Mutating a nanobody against a BppU N-terminal domain-containing protein

The starting design is a 121-residue nanobody that lays its CDR3 loop alongside a strand of the target, a BppU N-terminal domain-containing protein or one domain of it. All structures and outcomes here come from computer predictions of the interface, not from measurements.

Target sequence: MATDKIRLVQGDTAPQLQLSLTDQRTRRPLDLSAPGTTARLLFREVGADIVKATMPCFAIAGYVDPETGDVDYRPPYDVAGRGGRLAMDWSADALDTAGEFEGEVEVTFPDGRIQTAFAILKFQVREQF

Starting nanobody, numbered sequentially along the chain: QVQLVESGGGLVQAGGSLRLSCAASGYTDILNNIGWFRQAPGKEREGVAAMNLKRGSTLYADSVKGRFTISRDKGKNTVYLQMDSLKPEDTATYYCAANEIITPDIILFHWGQGTQVTVSS

Here is the predicted structure of the unmutated complex.
Amino acid sequence: MATDKIRLVQGDTAPQLQLSLTDQRTRRPLDLSAPGTTARLLFREVGADIVKATMPCFAIAGYVDPETGDVDYRPPYDVAGRGGRLAMDWSADALDTAGEFEGEVEVTFPDGRIQTAFAILKFQVREQF
Amino acid sequence: QVQLVESGGGLVQAGGSLRLSCAASGYTDILNNIGWFRQAPGKEREGVAAMNLKRGSTLYADSVKGRFTISRDKGKNTVYLQMDSLKPEDTATYYCAANEIITPDIILFHWGQGTQVTVSS
Repeated sequence: MATDKIRLVQGDTAPQLQLSLTDQRTRRPLDLSAPGTTARLLFREVGADIVKATMPCFAIAGYVDPETGDVDYRPPYDVAGRGGRLAMDWSADALDTAGEFEGEVEVTFPDGRIQTAFAILKFQVREQF
Repeated sequence: QVQLVESGGGLVQAGGSLRLSCAASGYTDILNNIGWFRQAPGKEREGVAAMNLKRGSTLYADSVKGRFTISRDKGKNTVYLQMDSLKPEDTATYYCAANEIITPDIILFHWGQGTQVTVSS
């Protein structure tokens, strides 16, 4: 989970990042389906003080089986966010510099409560040939 | 860097056939599944057909079962969608897509640019 680096290429806005969030207390998918739930990825270079980019995430359908990696779209996971799933598209300025980066996902629930995902995402952005 | 390029779209009369191609290039050995999505104007993007690249198993939306067939050329990184008995409701932009599973919690999803299929009555 937190130890695997996501390998990307400088200058890209693809591929789409898809994430599965788990409620730490229940070990079940974090339910993101309530109307008004929002999420974002805070993206920064390792060692920097300043967030480089903040990108919105949007809820998607599905539940990922942790043993097989298969995605289950059957009810209740046909509802976006019910399986704890988010998608994020890269902004044009996120990957414009090669280097080592980290990301933190922040969820805001309809009541205003903010929850930061426990694990830091790790990225390696290599130079384009 | 994975790139997906679709081709084979066009205009066809109802009852006709088309074959879409998706050429995958770059580090394609990391891909787990490849398939086709479609999006008609004013509608959400929907899955059409998919293939597991290691086992070869396939999956189809109910609306296309028996009419559409996904296949691949194993010597080349090309995946095909054979579309037979086409209907006007199959009119859409068709997207090739593939996923790269980093962990069960982290998936990179690669999209093609899309190719238009128009079925006239």

In CDR3, D105, I107 and F109 form backbone hydrogen bonds with target S20, Q18 and Q16, respectively, as neighboring strands do in a sheet. Between them, I106 and L108 rest on hydrophobic target side chains, while P104 touches target P66 and H110 touches target P15. Each round mutates the parent sequence, the best design so far, and is compared with it.

Round 1. I106D is predicted to bind far worse. In the parent, this CDR3 isoleucine nestles against target I6, L19 and L121, whereas the mutant has no reliable placement. Aspartate would have to shed water to bring its charge into that oily patch, a likely reason for the loss. I106 stays.

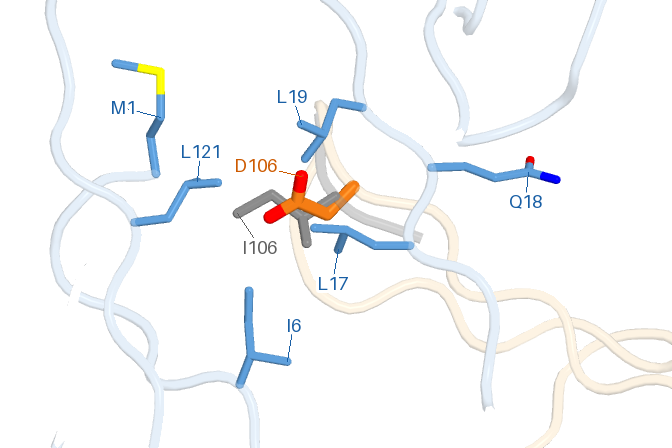
I106D laid onto the parent's pose near target I6, L19 and L121, with the old side chain gray, the new one orange and target residues blue. Only one of the repeated predictions is pictured each time, with dashes for its possible hydrogen bonds; the text goes by what most predictions agree on, which may be fewer bonds.

Round 2. T103S, in CDR3, leaves predicted binding about the same. Threonine only grazes target D4, and serine makes no consistent contact, so the missing methyl group probably contributed little. The parent is kept.

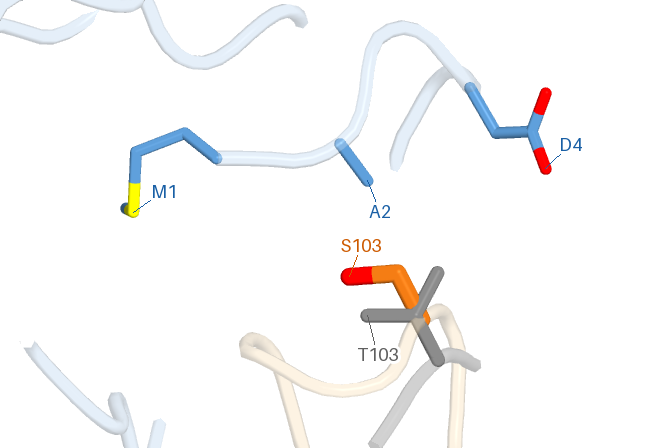
T103S beside target M1, A2 and D4.

Round 3. D105E with I106D gives a poorer predicted binder. The parent's backbone bond to target S20 and its packing at 106 cannot be traced, because the complex is again uncertain. The drop is smaller than with I106D alone, but two unreliable models are weak evidence that glutamate helps. Neither mutation is kept.

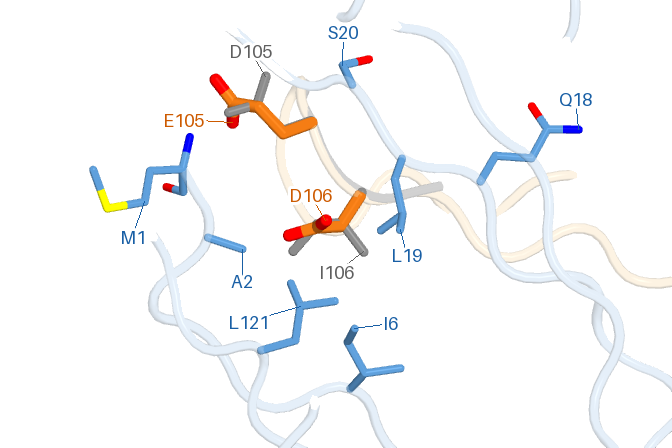
D105E and I106D near target I6, L19, S20 and L121.

Round 4. With I107P, the nanobody is predicted to bind worse. Isoleucine pairs its backbone with target Q18, while the proline variant finds no dependable pose. Proline lacks a backbone NH and restricts the chain's shape, so it plausibly disrupts the strand pairing. The parent stands.

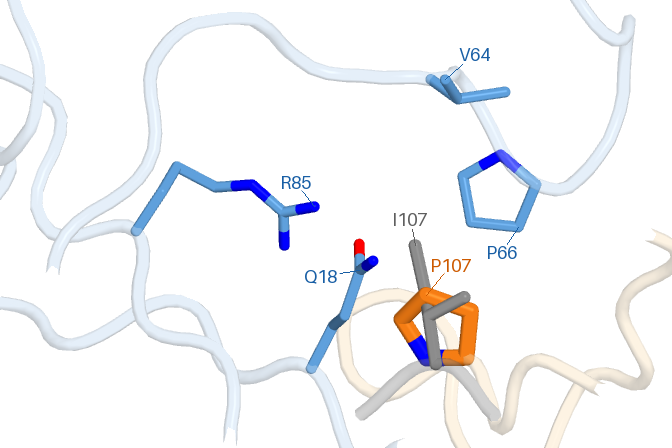
I107P with target Q18, V64, P66 and R85.

Round 5. L108N and H110V together make little difference to predicted binding. Leucine's packing against target I6, P15 and L17 gives way to glancing contacts, and valine loses histidine's hold on P15. The nanobody also shifts: its N33 and L59 reach target G69 and D70, and its R55 forms a salt bridge with target E67. These gains may offset the losses, but the pair is not adopted.

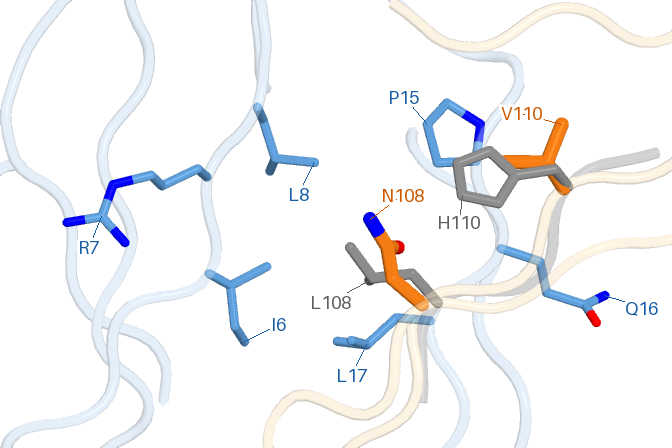
L108N and H110V near target I6, P15 and L17.

Round 6. N99Y makes a better predicted binder. Asparagine at this early CDR3 position has no lasting target contact, but tyrosine packs against target V64 and G69 and hydrogen-bonds to the G69 backbone. Its long ring and polar tip seem well suited to bridging the gap. Nanobody N33, G47 and L59 also gain contacts with target G69, Y73 and D70, respectively. N99Y joins the parent sequence.

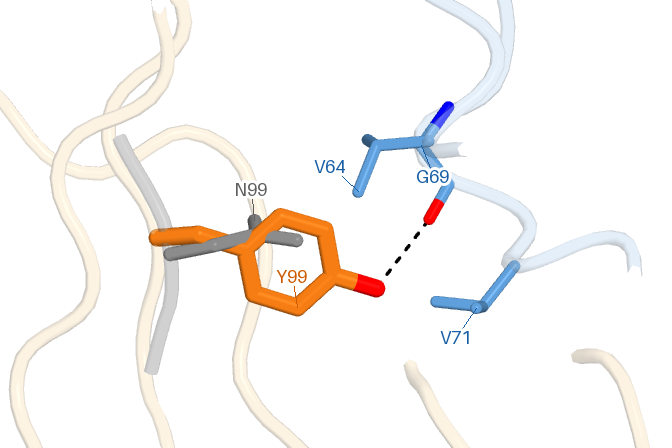
N99Y facing target V64, G69 and V71.

Round 7. F109W is predicted to bind worse. Tryptophan keeps phenylalanine's backbone bond to target Q16 and its packing on Q18, and adds a hydrogen bond to Q18, but loses target V64. Nanobody D105 and L108 pick up contacts, while G47 and L59 lose theirs. The larger ring may fit awkwardly in these surroundings, and F109 remains for this parent.

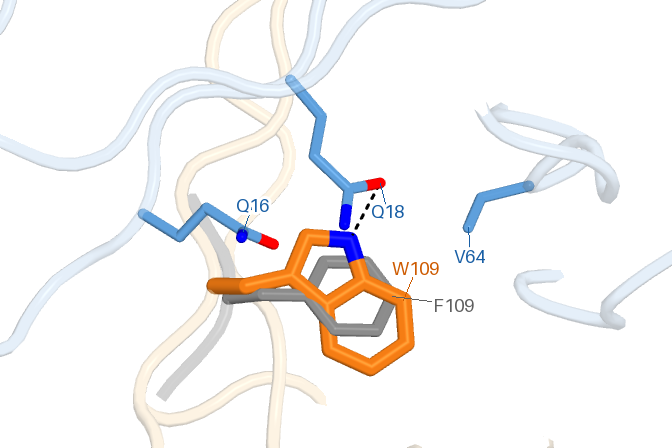
F109W with target Q16, Q18 and V64.

Round 8. Combining I107S with F109W yields a design predicted to bind better. Serine keeps the backbone bond to target Q18 but gives up isoleucine's contact with V64. Tryptophan still bonds to Q16 and Q18, and now covers both V64 and V71, while framework F37 also reaches target V71. Residues 107 and 109 lie on the same face of the strand, so the contrast with round 7 suggests that serine makes room for the ring. I107S alone is untested, and both mutations are carried forward.

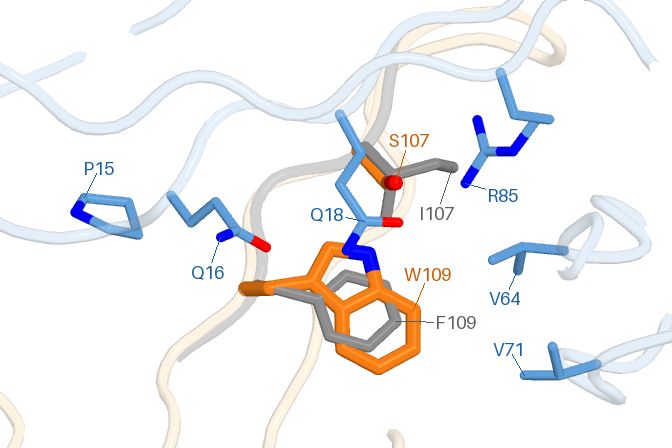
I107S and F109W among target Q16, Q18, V64 and V71.

Round 9. S107A is a poorer predicted binder. The backbone bond to target Q18 survives, but nanobody F37 leaves target V71 as N33 gains G69. Small size alone seems insufficient here, although the contacts reveal no specific role for serine's hydroxyl. S107 is retained.

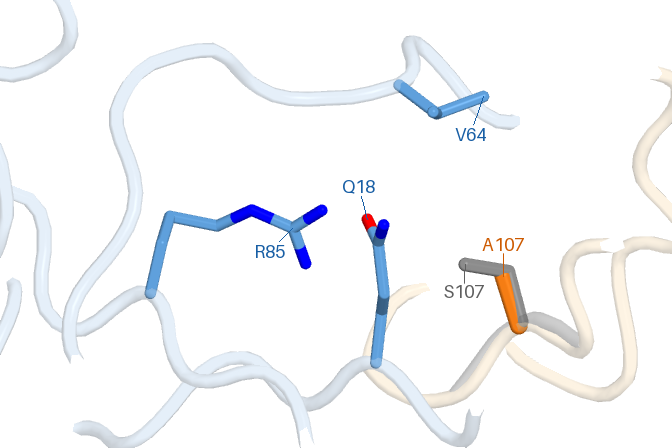
S107A beside target Q18, V64 and R85.

Round 10. S107G is predicted to bind much worse. Glycine still pairs with target Q18, yet the pose moves. Nanobody N33 and N52 bond to the target G69 backbone, while Q1, F37 and R55 lose their contacts with target D12, V71 and T68. Glycine's flexibility may loosen the strand that positions the nanobody. The parent is unchanged.

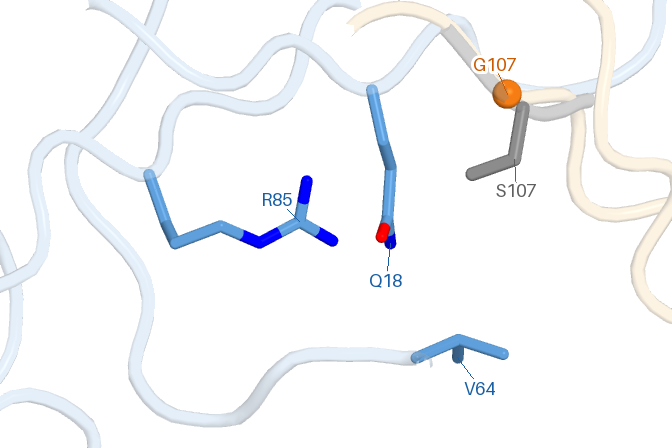
S107G near target Q18, V64 and R85.

Round 11. D105P gives a nanobody predicted to bind worse. Like aspartate, proline packs against target S20 and makes a backbone bond with it, presumably through its carbonyl. The contacts do not explain the decline, though the rigid ring might strain CDR3. D105 stays.

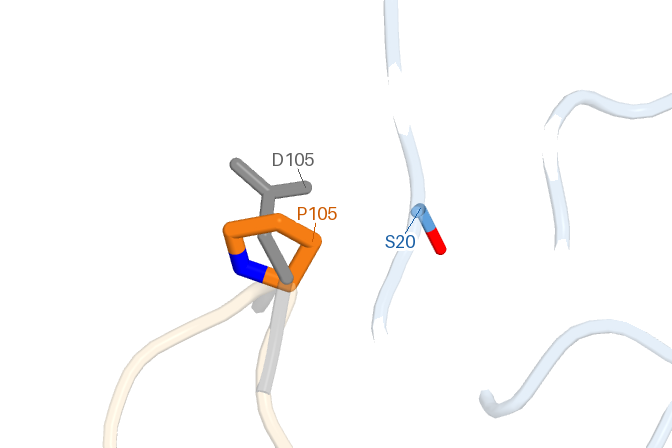
D105P next to target S20.

Round 12. N33H plus L108N makes a far poorer predicted binder. In CDR1, histidine turns a faint touch into packing on target G69 and a hydrogen bond to D70. Asparagine at 108 keeps target P15 but loses I6 and L17, and nanobody F37, L59 and Y99 also lose contacts. Reduced hydrophobic packing may contribute, but L108N was tolerated in a different setting in round 5, so neither mutation can be singled out. Both are dropped.

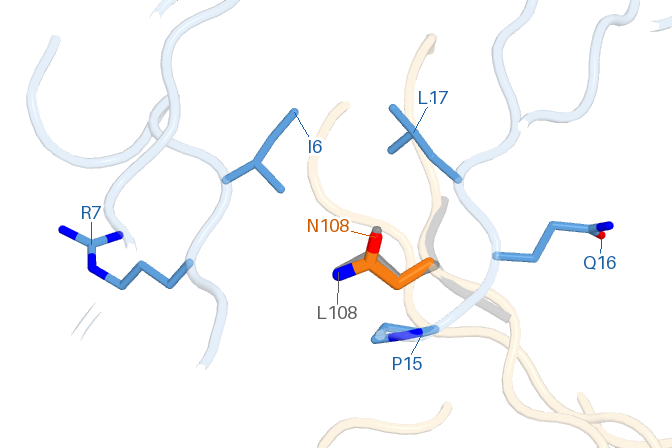
L108N near target I6, P15 and L17.

Round 13. The CDR3 pair I101P and I106V is predicted to bind far worse. Proline keeps target P66 but loses V64, and the shorter valine keeps I6 and L19 but no longer reaches L121. The pose shifts too, separating nanobody F37 from target V71. Either loss of packing could matter, and both isoleucines are kept.

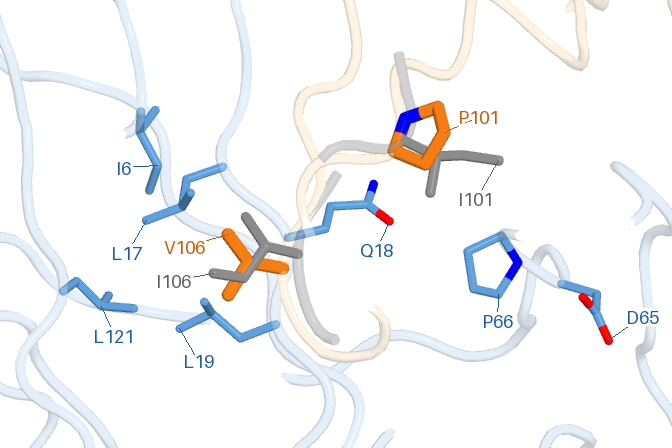
I101P and I106V with target I6, L19, P66 and L121.

Round 14. Predicted binding is essentially unchanged by D105S. Serine preserves both the backbone bond and the packing with target S20, suggesting that aspartate's charge is dispensable here. With no gain, the parent keeps D105.

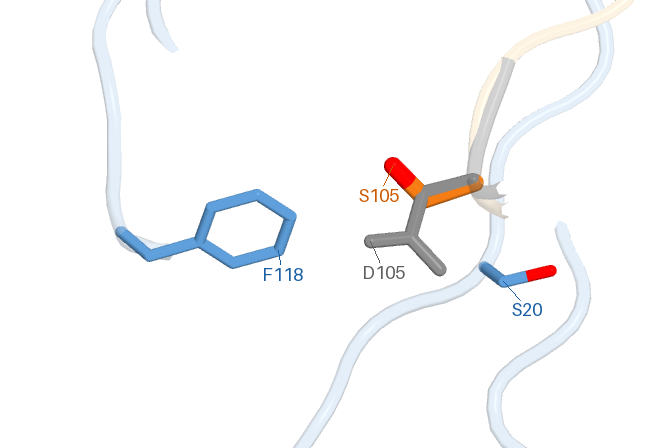
D105S with target S20 and F118.

Round 15. P104D is predicted to bind better. Aspartate packs against target P66, just as proline does. Elsewhere, nanobody N33 gains packing on target G69 and a hydrogen bond to the T68 backbone, which R55 releases. The local contact does not account for the improvement, though removing proline's constraint may let the loops settle differently. P104D enters the parent sequence.

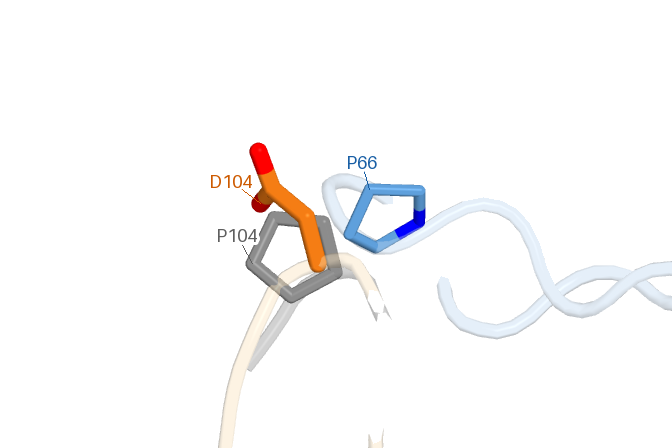
P104D beside target P66.

Round 16. The reversion Y99N produces a much poorer predicted binder. Asparagine cannot replace tyrosine's contacts with target V64 and G69. Nanobody R55 regains its bond to target T68, but N33 loses its own, G47 loses target Y73 and W109 loses target V71. Together with round 6, this suggests that tyrosine supports a wider network of contacts. Y99 is retained.

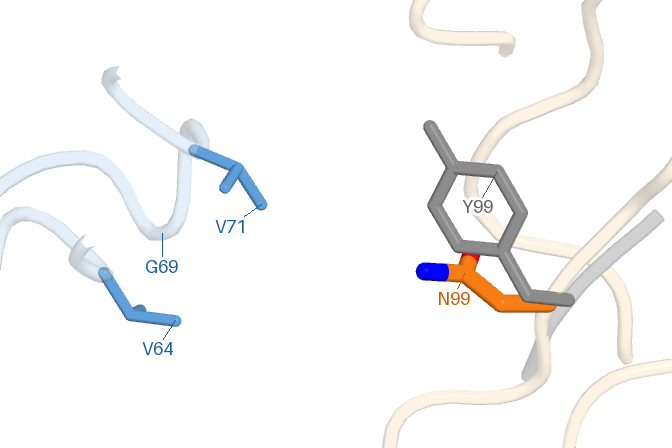
Y99N facing target V64, G69 and V71.

Round 17. Y27R with L108P is predicted to bind far worse. In the parent, Y27 of CDR1 hydrogen-bonds to target R126 and L108 rests on target I6, P15 and L17, but the mutant cannot be placed reliably. Arginine could repel R126 and proline could distort the paired strand, and this round cannot separate the two. Neither is adopted.

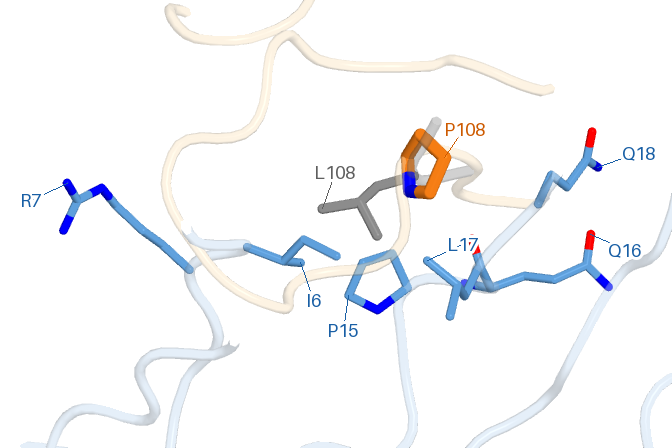
L108P laid onto the parent's pose near target I6, P15 and L17.

The best design is the one from round 15, carrying N99Y, P104D, I107S and F109W. It is predicted to bind far better than the starting nanobody, with a confidently modelled interface.

Final sequence: QVQLVESGGGLVQAGGSLRLSCAASGYTDILNNIGWFRQAPGKEREGVAAMNLKRGSTLYADSVKGRFTISRDKGKNTVYLQMDSLKPEDTATYYCAAYEIITDDISLWHWGQGTQVTVSS

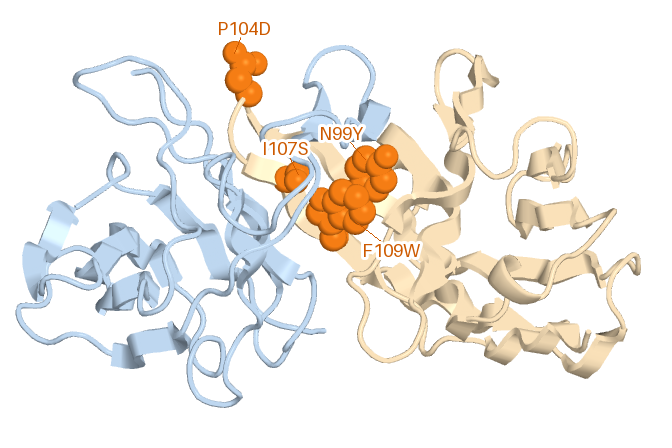
The final complex, with the target pale blue, the nanobody pale orange and the side chains that differ from the start as orange spheres.

For this target, the predictions favor a CDR3 strand whose positions 105, 107 and 109 pair with the backbone of target S20, Q18 and Q16. On one face, they favor isoleucine at 106 against target I6, L19 and L121. Leucine at 108 extends that hydrophobic surface, although the evidence for needing it is mixed.

On the other face, they favor tyrosine at 99 reaching target V64 and G69, and tryptophan at 109 covering V64 and V71, provided serine accompanies it at 107. Aspartate is preferred to proline at 104, while serine is tolerated at 103 and 105. The changes to avoid are a negative charge at 106, proline within the paired strand, alanine or glycine in place of S107, and tryptophan at 109 while 107 is still isoleucine.